User: The target is quinol monooxygenase YgiN from Nocardioidaceae.

Target sequence: MTVIRSVLRLKPRPDGDGEVLDFYERHAILARALADGGCAGAELHVRVPQRDEVVVTALWHSVADYQEWTVSSARASYADDLEELLAPESLPLGSGDLYEVVVSMSGADA

Starting minibinder: MDPIAEEALEEMKKKIREAGIEDYKEIYHAAAYFQKLYKVAKKGNLEEFKKMKEKYAELYLNKIKNPKLKEIAKEFEKFVLRVAEKLS

The two are predicted to dock like this:
Amino acid sequence: MTVIRSVLRLKPRPDGDGEVLDFYERHAILARALADGGCAGAELHVRVPQRDEVVVTALWHSVADYQEWTVSSARASYADDLEELLAPESLPLGSGDLYEVVVSMSGADA
Amino acid sequence: MDPIAEEALEEMKKKIREAGIEDYKEIYHAAAYFQKLYKVAKKGNLEEFKKMKEKYAELYLNKIKNPKLKEIAKEFEKFVLRVAEKLS
């Protein structure tokens, strides 16, 4: 049973003030990814303490499920607007990197 | 995306699968190229379309290393050019 972790790193424009985080909330992007059925979980992160990088992670049942999300109409519908909030090094908005989850442990697992 | 674009994207995906292409980053470049161009074509301004085609080719098409996938991406570029011409 293979679980895939996606990681998308986004550098906000330096003159921004949380706009990328607000954008993800306003467009309900994580919820939209979960609604496609191939995504088992998603998180939005901001780098501490600088808050100069946003990291979007998600869990997928397969590489194919992630691929379908990245080319979906849902993702395409907001991509241009998101790009307006990003620093040049994060342009163009791309697919993230994928990793196979080899070990998964939780503090609640006893 | 409208029904015409969704049908074309599904046809592109079918051709990609039939070619045995599985590199998710490469496939994203082809699909993003199509989707971005189609959105511009729908605006009905052929001059803007040609300008943005050059930009999007640099950002997406030219990053495709698989020659069969690049050929597929160019096939759908031609389709979108026809749309842009009809709407301009």
């Amino acid at each position: 049973m293979t679980v895939i972790r996606s990681v998308l790193r986004l550098k906000p424009r330096p003159d921004g003030d949380g706009e990328v985080l607000d954008f993800y909330e306003r467009h309900a992007i994580l919820a939209r990814a979960l609604a496609d059925g191939g995504c088992a979980g998603a998180e939005l992160h901001v780098r501490v303490p600088q808050r100069d990088e946003v990291v979007v992670t998600a869990l997928w049942h397969s590489v194919a499920d992630y691929q379908e999300w990245t080319v979906s109409s849902a993702r395409a519908s907001y991509a241009d607007d998101l790009e307006e909030l990003l620093a040049p090094e994060s342009l163009p908005l791309g697919s993230g990197d994928l990793y196979e989850v080899v070990v998964s442990m939780s503090g609640a697992d006893a | 995306m409208d029904p015409i674009a969704e049908e074309a994207l599904e046809e592109m995906k079918k051709k990609i699968r039939e070619a045995g292409i599985e590199d998710y980053k490469e496939i994203y470049h082809a699909a993003a190229y199509f989707q971005k161009l189609y959105k511009v074509a729908k605006k009905g301004n052929l001059e803007e379309f040609k300008k943005m085609k050059e930009k999007y080719a640099e950002l997406y098409l030219n990053k495709i290393k698989n020659p069969k996938l690049k050929e597929i991406a160019k096939e759908f570029e031609k389709f979108v050019l026809r749309v842009a011409e009809k709407l301009s």

All structures and binding outcomes here are computed, and none has been measured.

The first candidate swaps binder Y to K at position 24 and K to R at 63. Y24, on helix 2, lies against target V63, Y66, Q67, S95 and L98 and hydrogen-bonds to the G96 and L98 backbone. K63 grazes target P92. Is predicted binding worse than for the starting sequence?

Reply: Yes, far worse, with no reliable placement on the target. Lysine probably cannot fill the tyrosine's site, though both swaps could contribute.

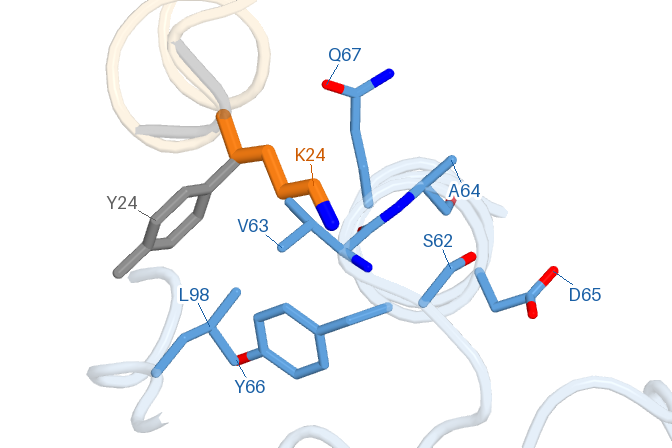
Y to K at position 24, overlaid on the earlier pose near target V63, Y66 and L98, with the old side chain gray, the new orange and the target blue. In every panel, a dashed line is a polar contact in that particular model; only those that persist from model to model count as bonds in the text.

User: What do Y to I at position 24 and L to M at 59 do to predicted binding? Binder L59, on helix 3, rests on target P92.

Reply: They weaken it greatly, leaving the pose uncertain. Isoleucine is hydrophobic, but presumably too short, and it has no hydroxyl for hydrogen bonding.

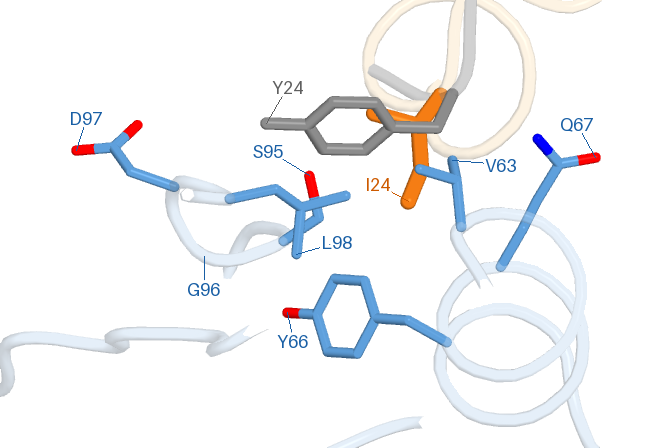
Y to I at position 24, near target V63, Y66 and L98.

User: Next are Y to L at position 24 and K to L at 25, where the lysine forms a salt bridge with target D97. Is modelled binding better, or not?

Reply: Not. It's much worse, and no convincing complex emerges. Losing an aromatic ring and a charge pair together may be too costly.

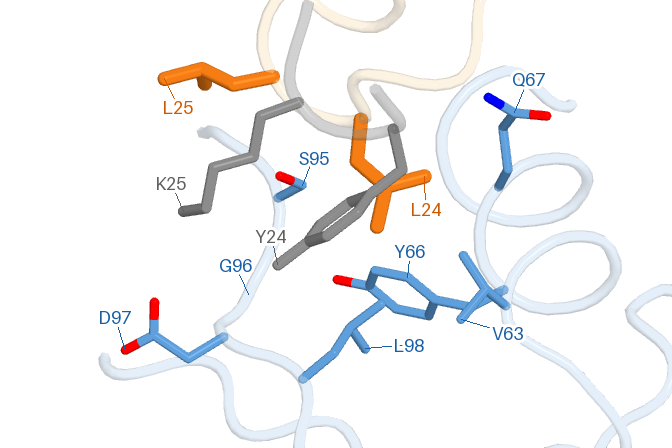
Y to L at position 24 and K to L at 25, near target Y66, D97 and L98.

User: Binder Y28 lies against target T70, G94 and S95 and hydrogen-bonds to the L93 backbone. Will Y to M at position 24 and Y to L at 28 give stronger predicted engagement?

Reply: No, far weaker, with no dependable pose. These aliphatic side chains probably cannot replace the broad, flat rings. The starting design remains the parent sequence.

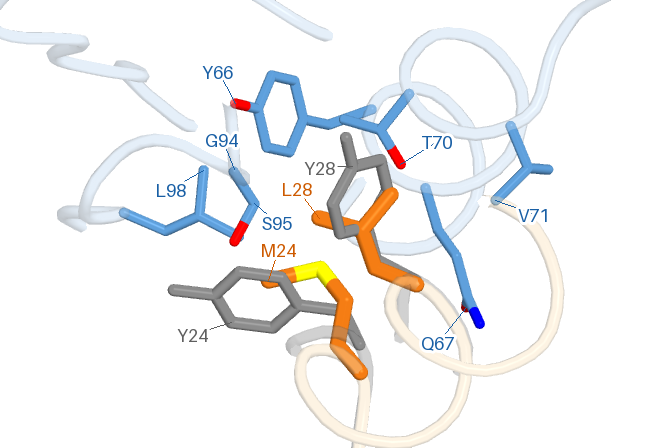
Y to M at position 24 and Y to L at 28, near target Y66, T70 and L98.

User: Take I to V at position 27, which touches target Q67, and Y to F at 28. Is this candidate predicted to bind worse than the parent sequence?

Reply: No, it is better, and becomes the parent sequence. V27 still meets Q67, and F28 keeps target T70, G94 and S95, so the lost hydrogen bond seems dispensable. Binder E10 also nears the like-charged target E68. These contacts don't explain the gain.

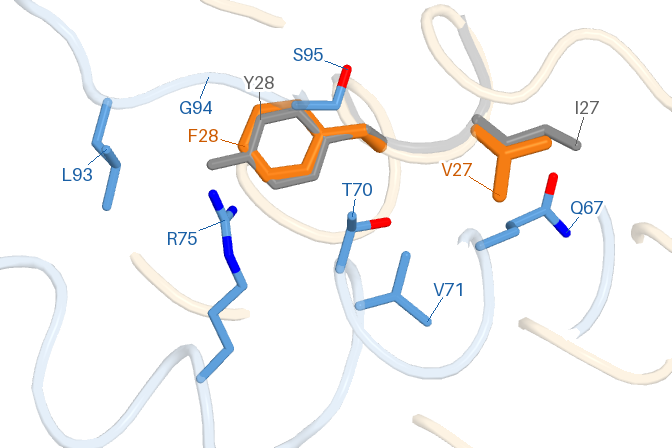
Y to F at position 28 and I to V at 27, near target Q67, T70 and G94.

User: Binder K25 now bonds to the target's G96 backbone as well as D97. What do K to S at position 25 and F to Y at 28 do to computed binding?

Reply: They weaken it. Y28 regains its hydrogen bond to target L93, but S25 only brushes S95. Serine, short and neutral, cannot pair with D97, which plausibly matters.

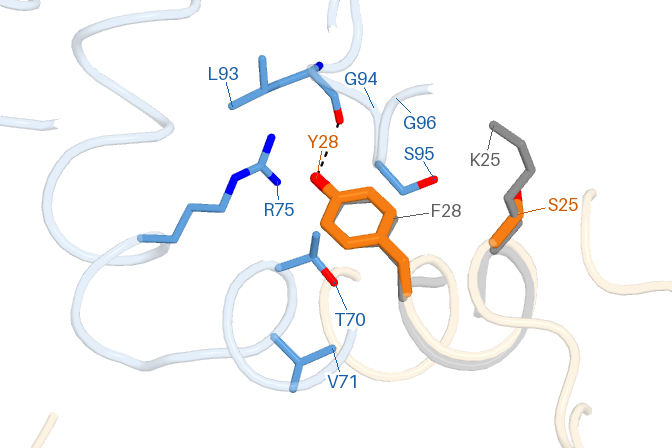
F to Y at position 28 and K to S at 25, near target T70, L93 and S95.

User: Binder Q35 hydrogen-bonds to the target's V71 backbone. Is predicted binding better after F to Y at position 28 and Q to F at 35, or not?

Reply: Not better; about unchanged, so neither is kept. Y28 again bonds to target L93, F35 spreads over V71, S72, S73 and A76, and binder K13 reaches V71. Both swaps may be neutral, or they may cancel.

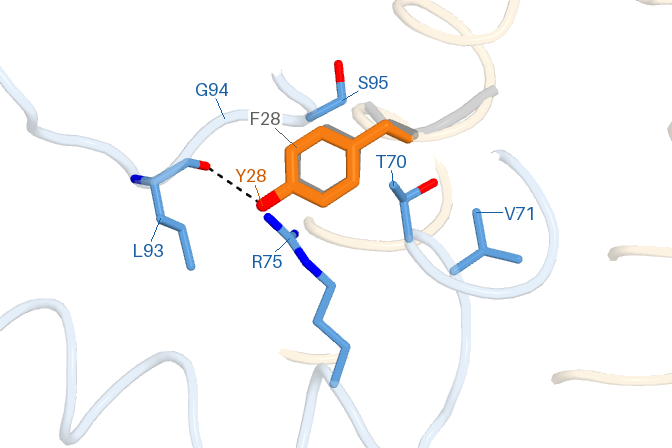
F to Y at position 28, near target T70, L93 and G94.

User: Binder K13, on helix 1, pairs with target E68, and A31 touches target V71. Will K to R at position 13 and A to I at 31 strengthen modelled engagement?

Reply: No, it is much weaker. R13 loses the salt bridge, and binder M1 and E6 lose target S73. I31 still meets V71, but its bulk may displace helix 1.

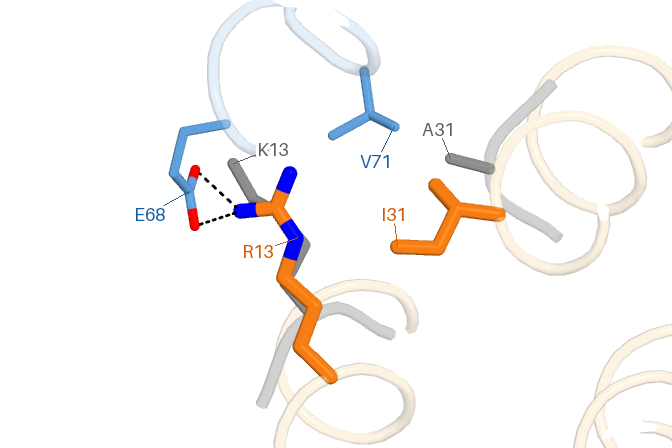
K to R at position 13 and A to I at 31, near target E68 and V71.

User: Binder V27 touches target Q67, while K39 bonds to target D80 and the A76 backbone. With V to I at position 27 and K to E at 39, is predicted binding worse?

Reply: Yes, far worse. I27 keeps Q67, but E39 makes no lasting contact, and binder contacts with target S73 and G96 lapse. Repulsion from D80 is the likelier cause, since the starting design tolerates I27.

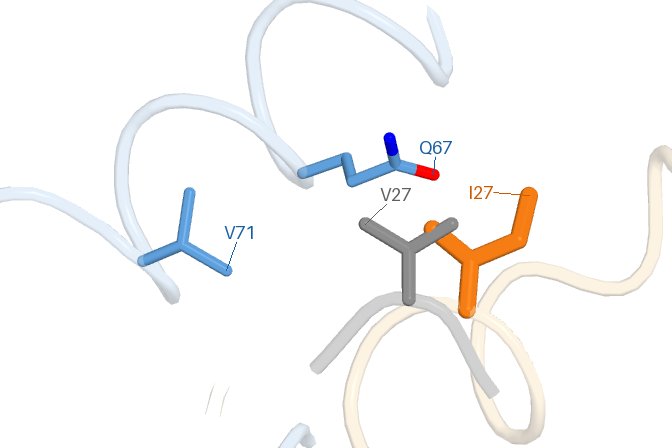
V to I at position 27, near target Q67 and V71.

User: Binder L9 skims target V71 and S73, and Y60 rests on P92. What do L to F at position 9 and Y to F at 60 do in the predictions?

Reply: Nothing notable; binding holds steady, and the parent sequence stays. F9 settles on target V71 and F60 keeps P92. Binder R17 takes over from K13 in pairing with target E68, perhaps compensating for its loss.

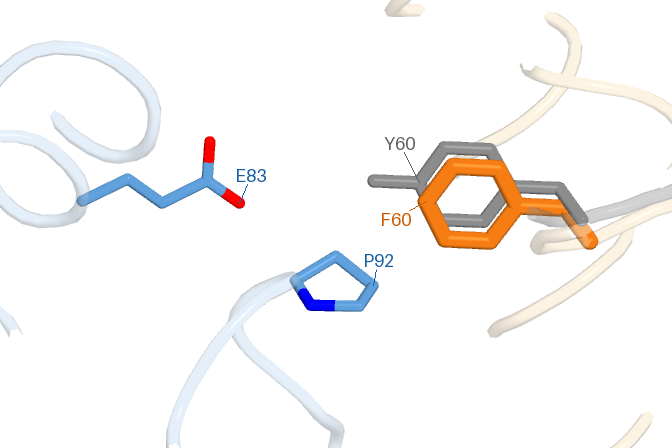
Y to F at position 60, near target E83 and P92.

User: Binder M1 touches target S73, and Y24 retains its original contacts. Is computed binding better after M to R at position 1 and Y to N at 24, or not?

Reply: Not. It's much worse. R1 finds no stable partner. N24 touches target Y66 and L98 and hydrogen-bonds to S95 and G96, but loses V63 and Q67. Hydrogen bonds apparently cannot replace the ring's coverage.

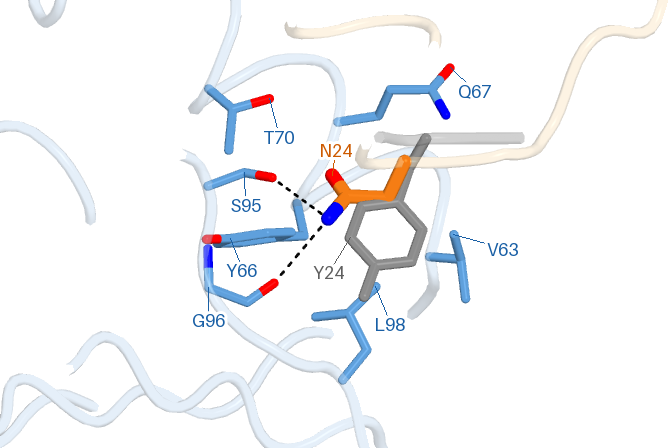
Y to N at position 24, near target Y66, S95, G96 and L98.

User: Binder E6 hydrogen-bonds to target S73, and A31 meets V71. Will E to M at position 6 and A to S at 31 raise predicted binding strength?

Reply: No, it falls sharply. M6 loses S73, while S31 stays against V71. The missing bond could be responsible, as could a polar hydroxyl beside the hydrophobic valine.

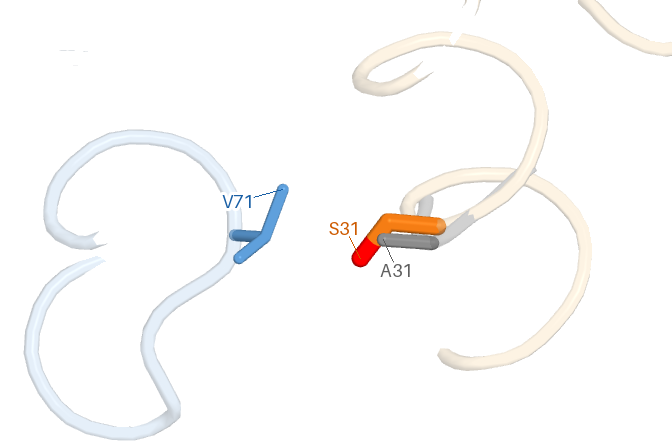
A to S at position 31, near target V71.

User: Binder K25 pairs with target D97, and K36 with D80 and E83. With K to L at position 25 and K to M at 36, is modelled binding worse?

Reply: Yes, far worse, with no trustworthy pose. Both swaps remove positive charge facing target acids, which probably undermines docking.

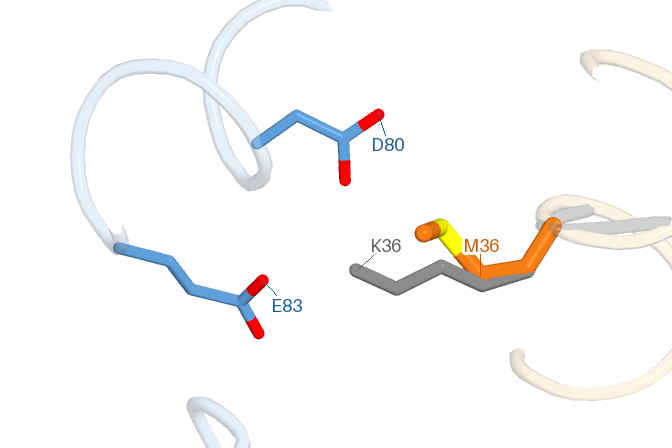
K to M at position 36, overlaid on the earlier pose near target D80 and E83.

User: What do M to F at position 1 and M to K at 52 do to predicted binding? M1 touches target S73; M52, on helix 3, has no regular target contact.

Reply: They strengthen it, and this becomes the parent sequence. Neither new residue touches the target consistently, so the contacts leave the gain unexplained.

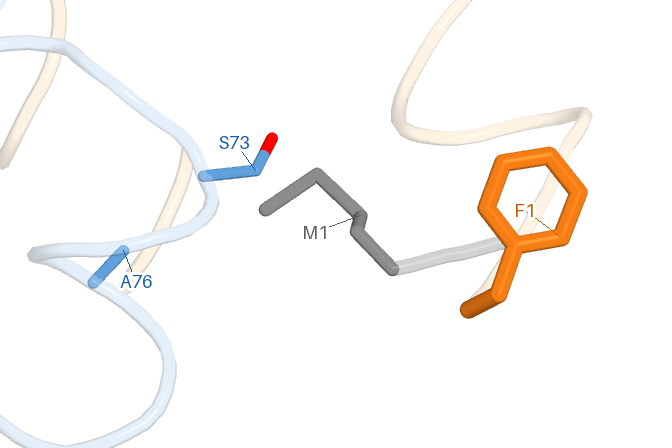
M to F at position 1, near target S73 and A76.

User: Next are A to Q at position 31, facing target V71, and Y to F at 60, facing P92. Is predicted binding better, or not?

Reply: Not. It's far worse. Both positions keep their partners, but binder Y24 loses target V63 and Y66, and E6 loses S73. F60 appears earlier without evident harm, so the larger Q31 may be shifting the helix.

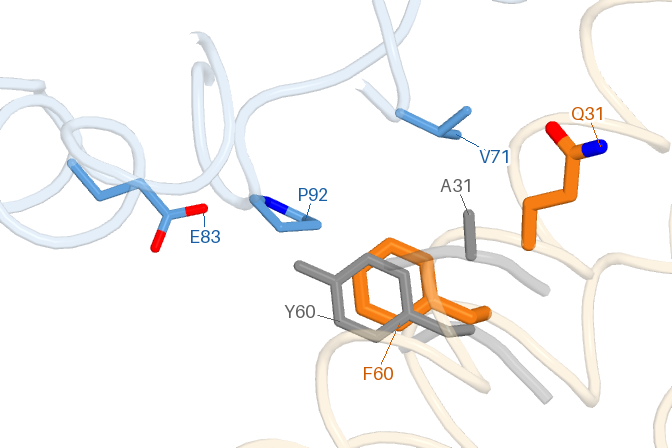
Y to F at position 60 and A to Q at 31, near target V71, E83 and P92.

User: Binder E22, in a loop, grazes target Q67, and F28 covers T70, G94 and S95. Will E to Q at position 22 and F to E at 28 tighten computed binding?

Reply: No, it is far weaker, and the pose is uncertain. The likely problem is a charge placed where a ring lies against uncharged residues.

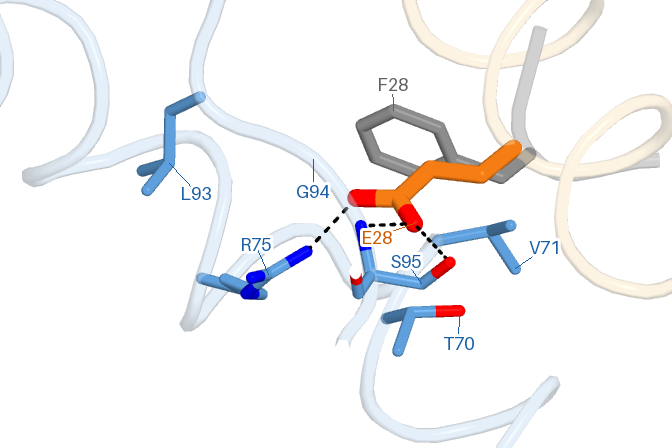
F to E at position 28, near target T70, G94 and S95.

User: Binder K13 pairs with target E68, and K25 with D97. With K to Y at position 13 and K to Q at 25, is predicted binding worse?

Reply: Yes, much worse. Y13 touches and hydrogen-bonds to target Q67, while Q25 only skims S95, G96 and D97. Neutral contacts seemingly cannot replace the salt bridges.

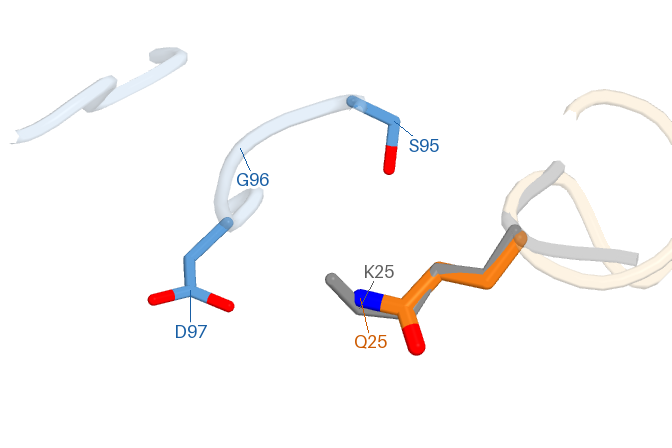
K to Q at position 25, near target S95, G96 and D97.

User: Binder M12 has no lasting target contact, while Q35 touches target A76 and bonds to the V71 backbone. What do M to L at position 12 and Q to F at 35 do to modelled binding?

Reply: They strengthen it, and both are kept. L12 stays off the interface, F35 covers target S72, S73 and A76, and binder F1 gains target S77. The broader packing may help, though F35 brings no net gain alongside Y28, so the credit is uncertain.

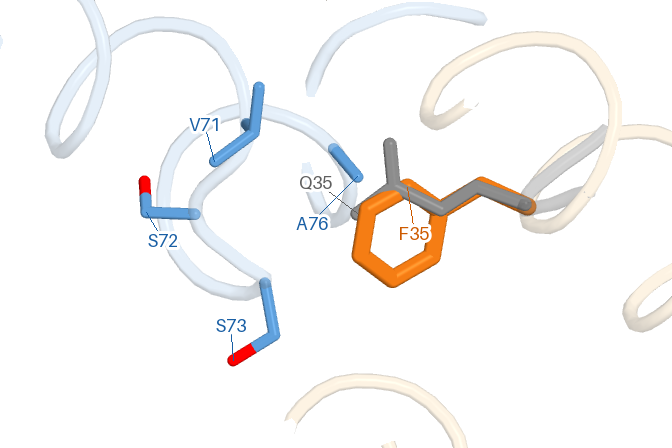
Q to F at position 35, near target V71, S72, S73 and A76.

User: Which design is best overall?

Reply: That last candidate, with a confidently modelled interface and far better predicted binding than the start. It carries F1, L12, V27, F28, F35 and K52.

Final sequence: FDPIAEEALEELKKKIREAGIEDYKEVFHAAAYFFKLYKVAKKGNLEEFKKKKEKYAELYLNKIKNPKLKEIAKEFEKFVLRVAEKLS

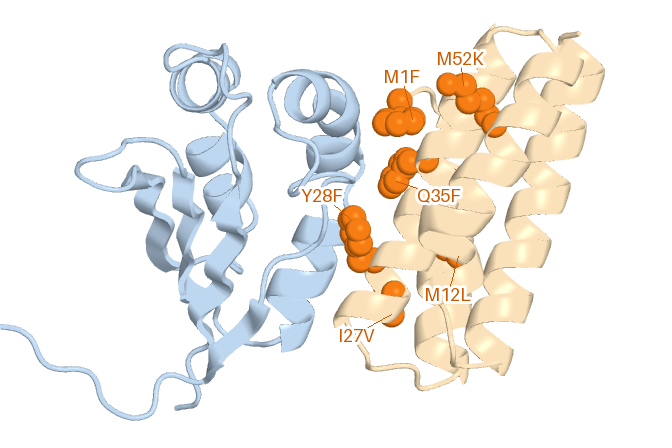
The final complex, with the target pale blue, the binder pale orange and side chains that differ from the start as orange spheres.

User: What does this target want from a binder?

Reply: The predictions favor an interface built on helix 2, though paired swaps make each position's role an inference. Binder position 24 seems to need tyrosine against target V63, Y66 and L98, and 28 an aromatic ring over T70, G94 and S95. Small, nonpolar alanine suits 31, beside target V71. The best design also has valine at 27 against target Q67 and phenylalanine at 35 over S72, S73 and A76.

Around that core, the predictions favor positive charge facing the target's acids: binder K13 for E68, K25 for D97, K36 for D80 and E83, and K39 for D80. At the edges, binder E6 bonds to target S73, while L59 and a ring at 60 cover P92. They argue against nonaromatic residues at 24 or 28, bulk or polarity at 31, and neutralizing or reversing those lysines' charges.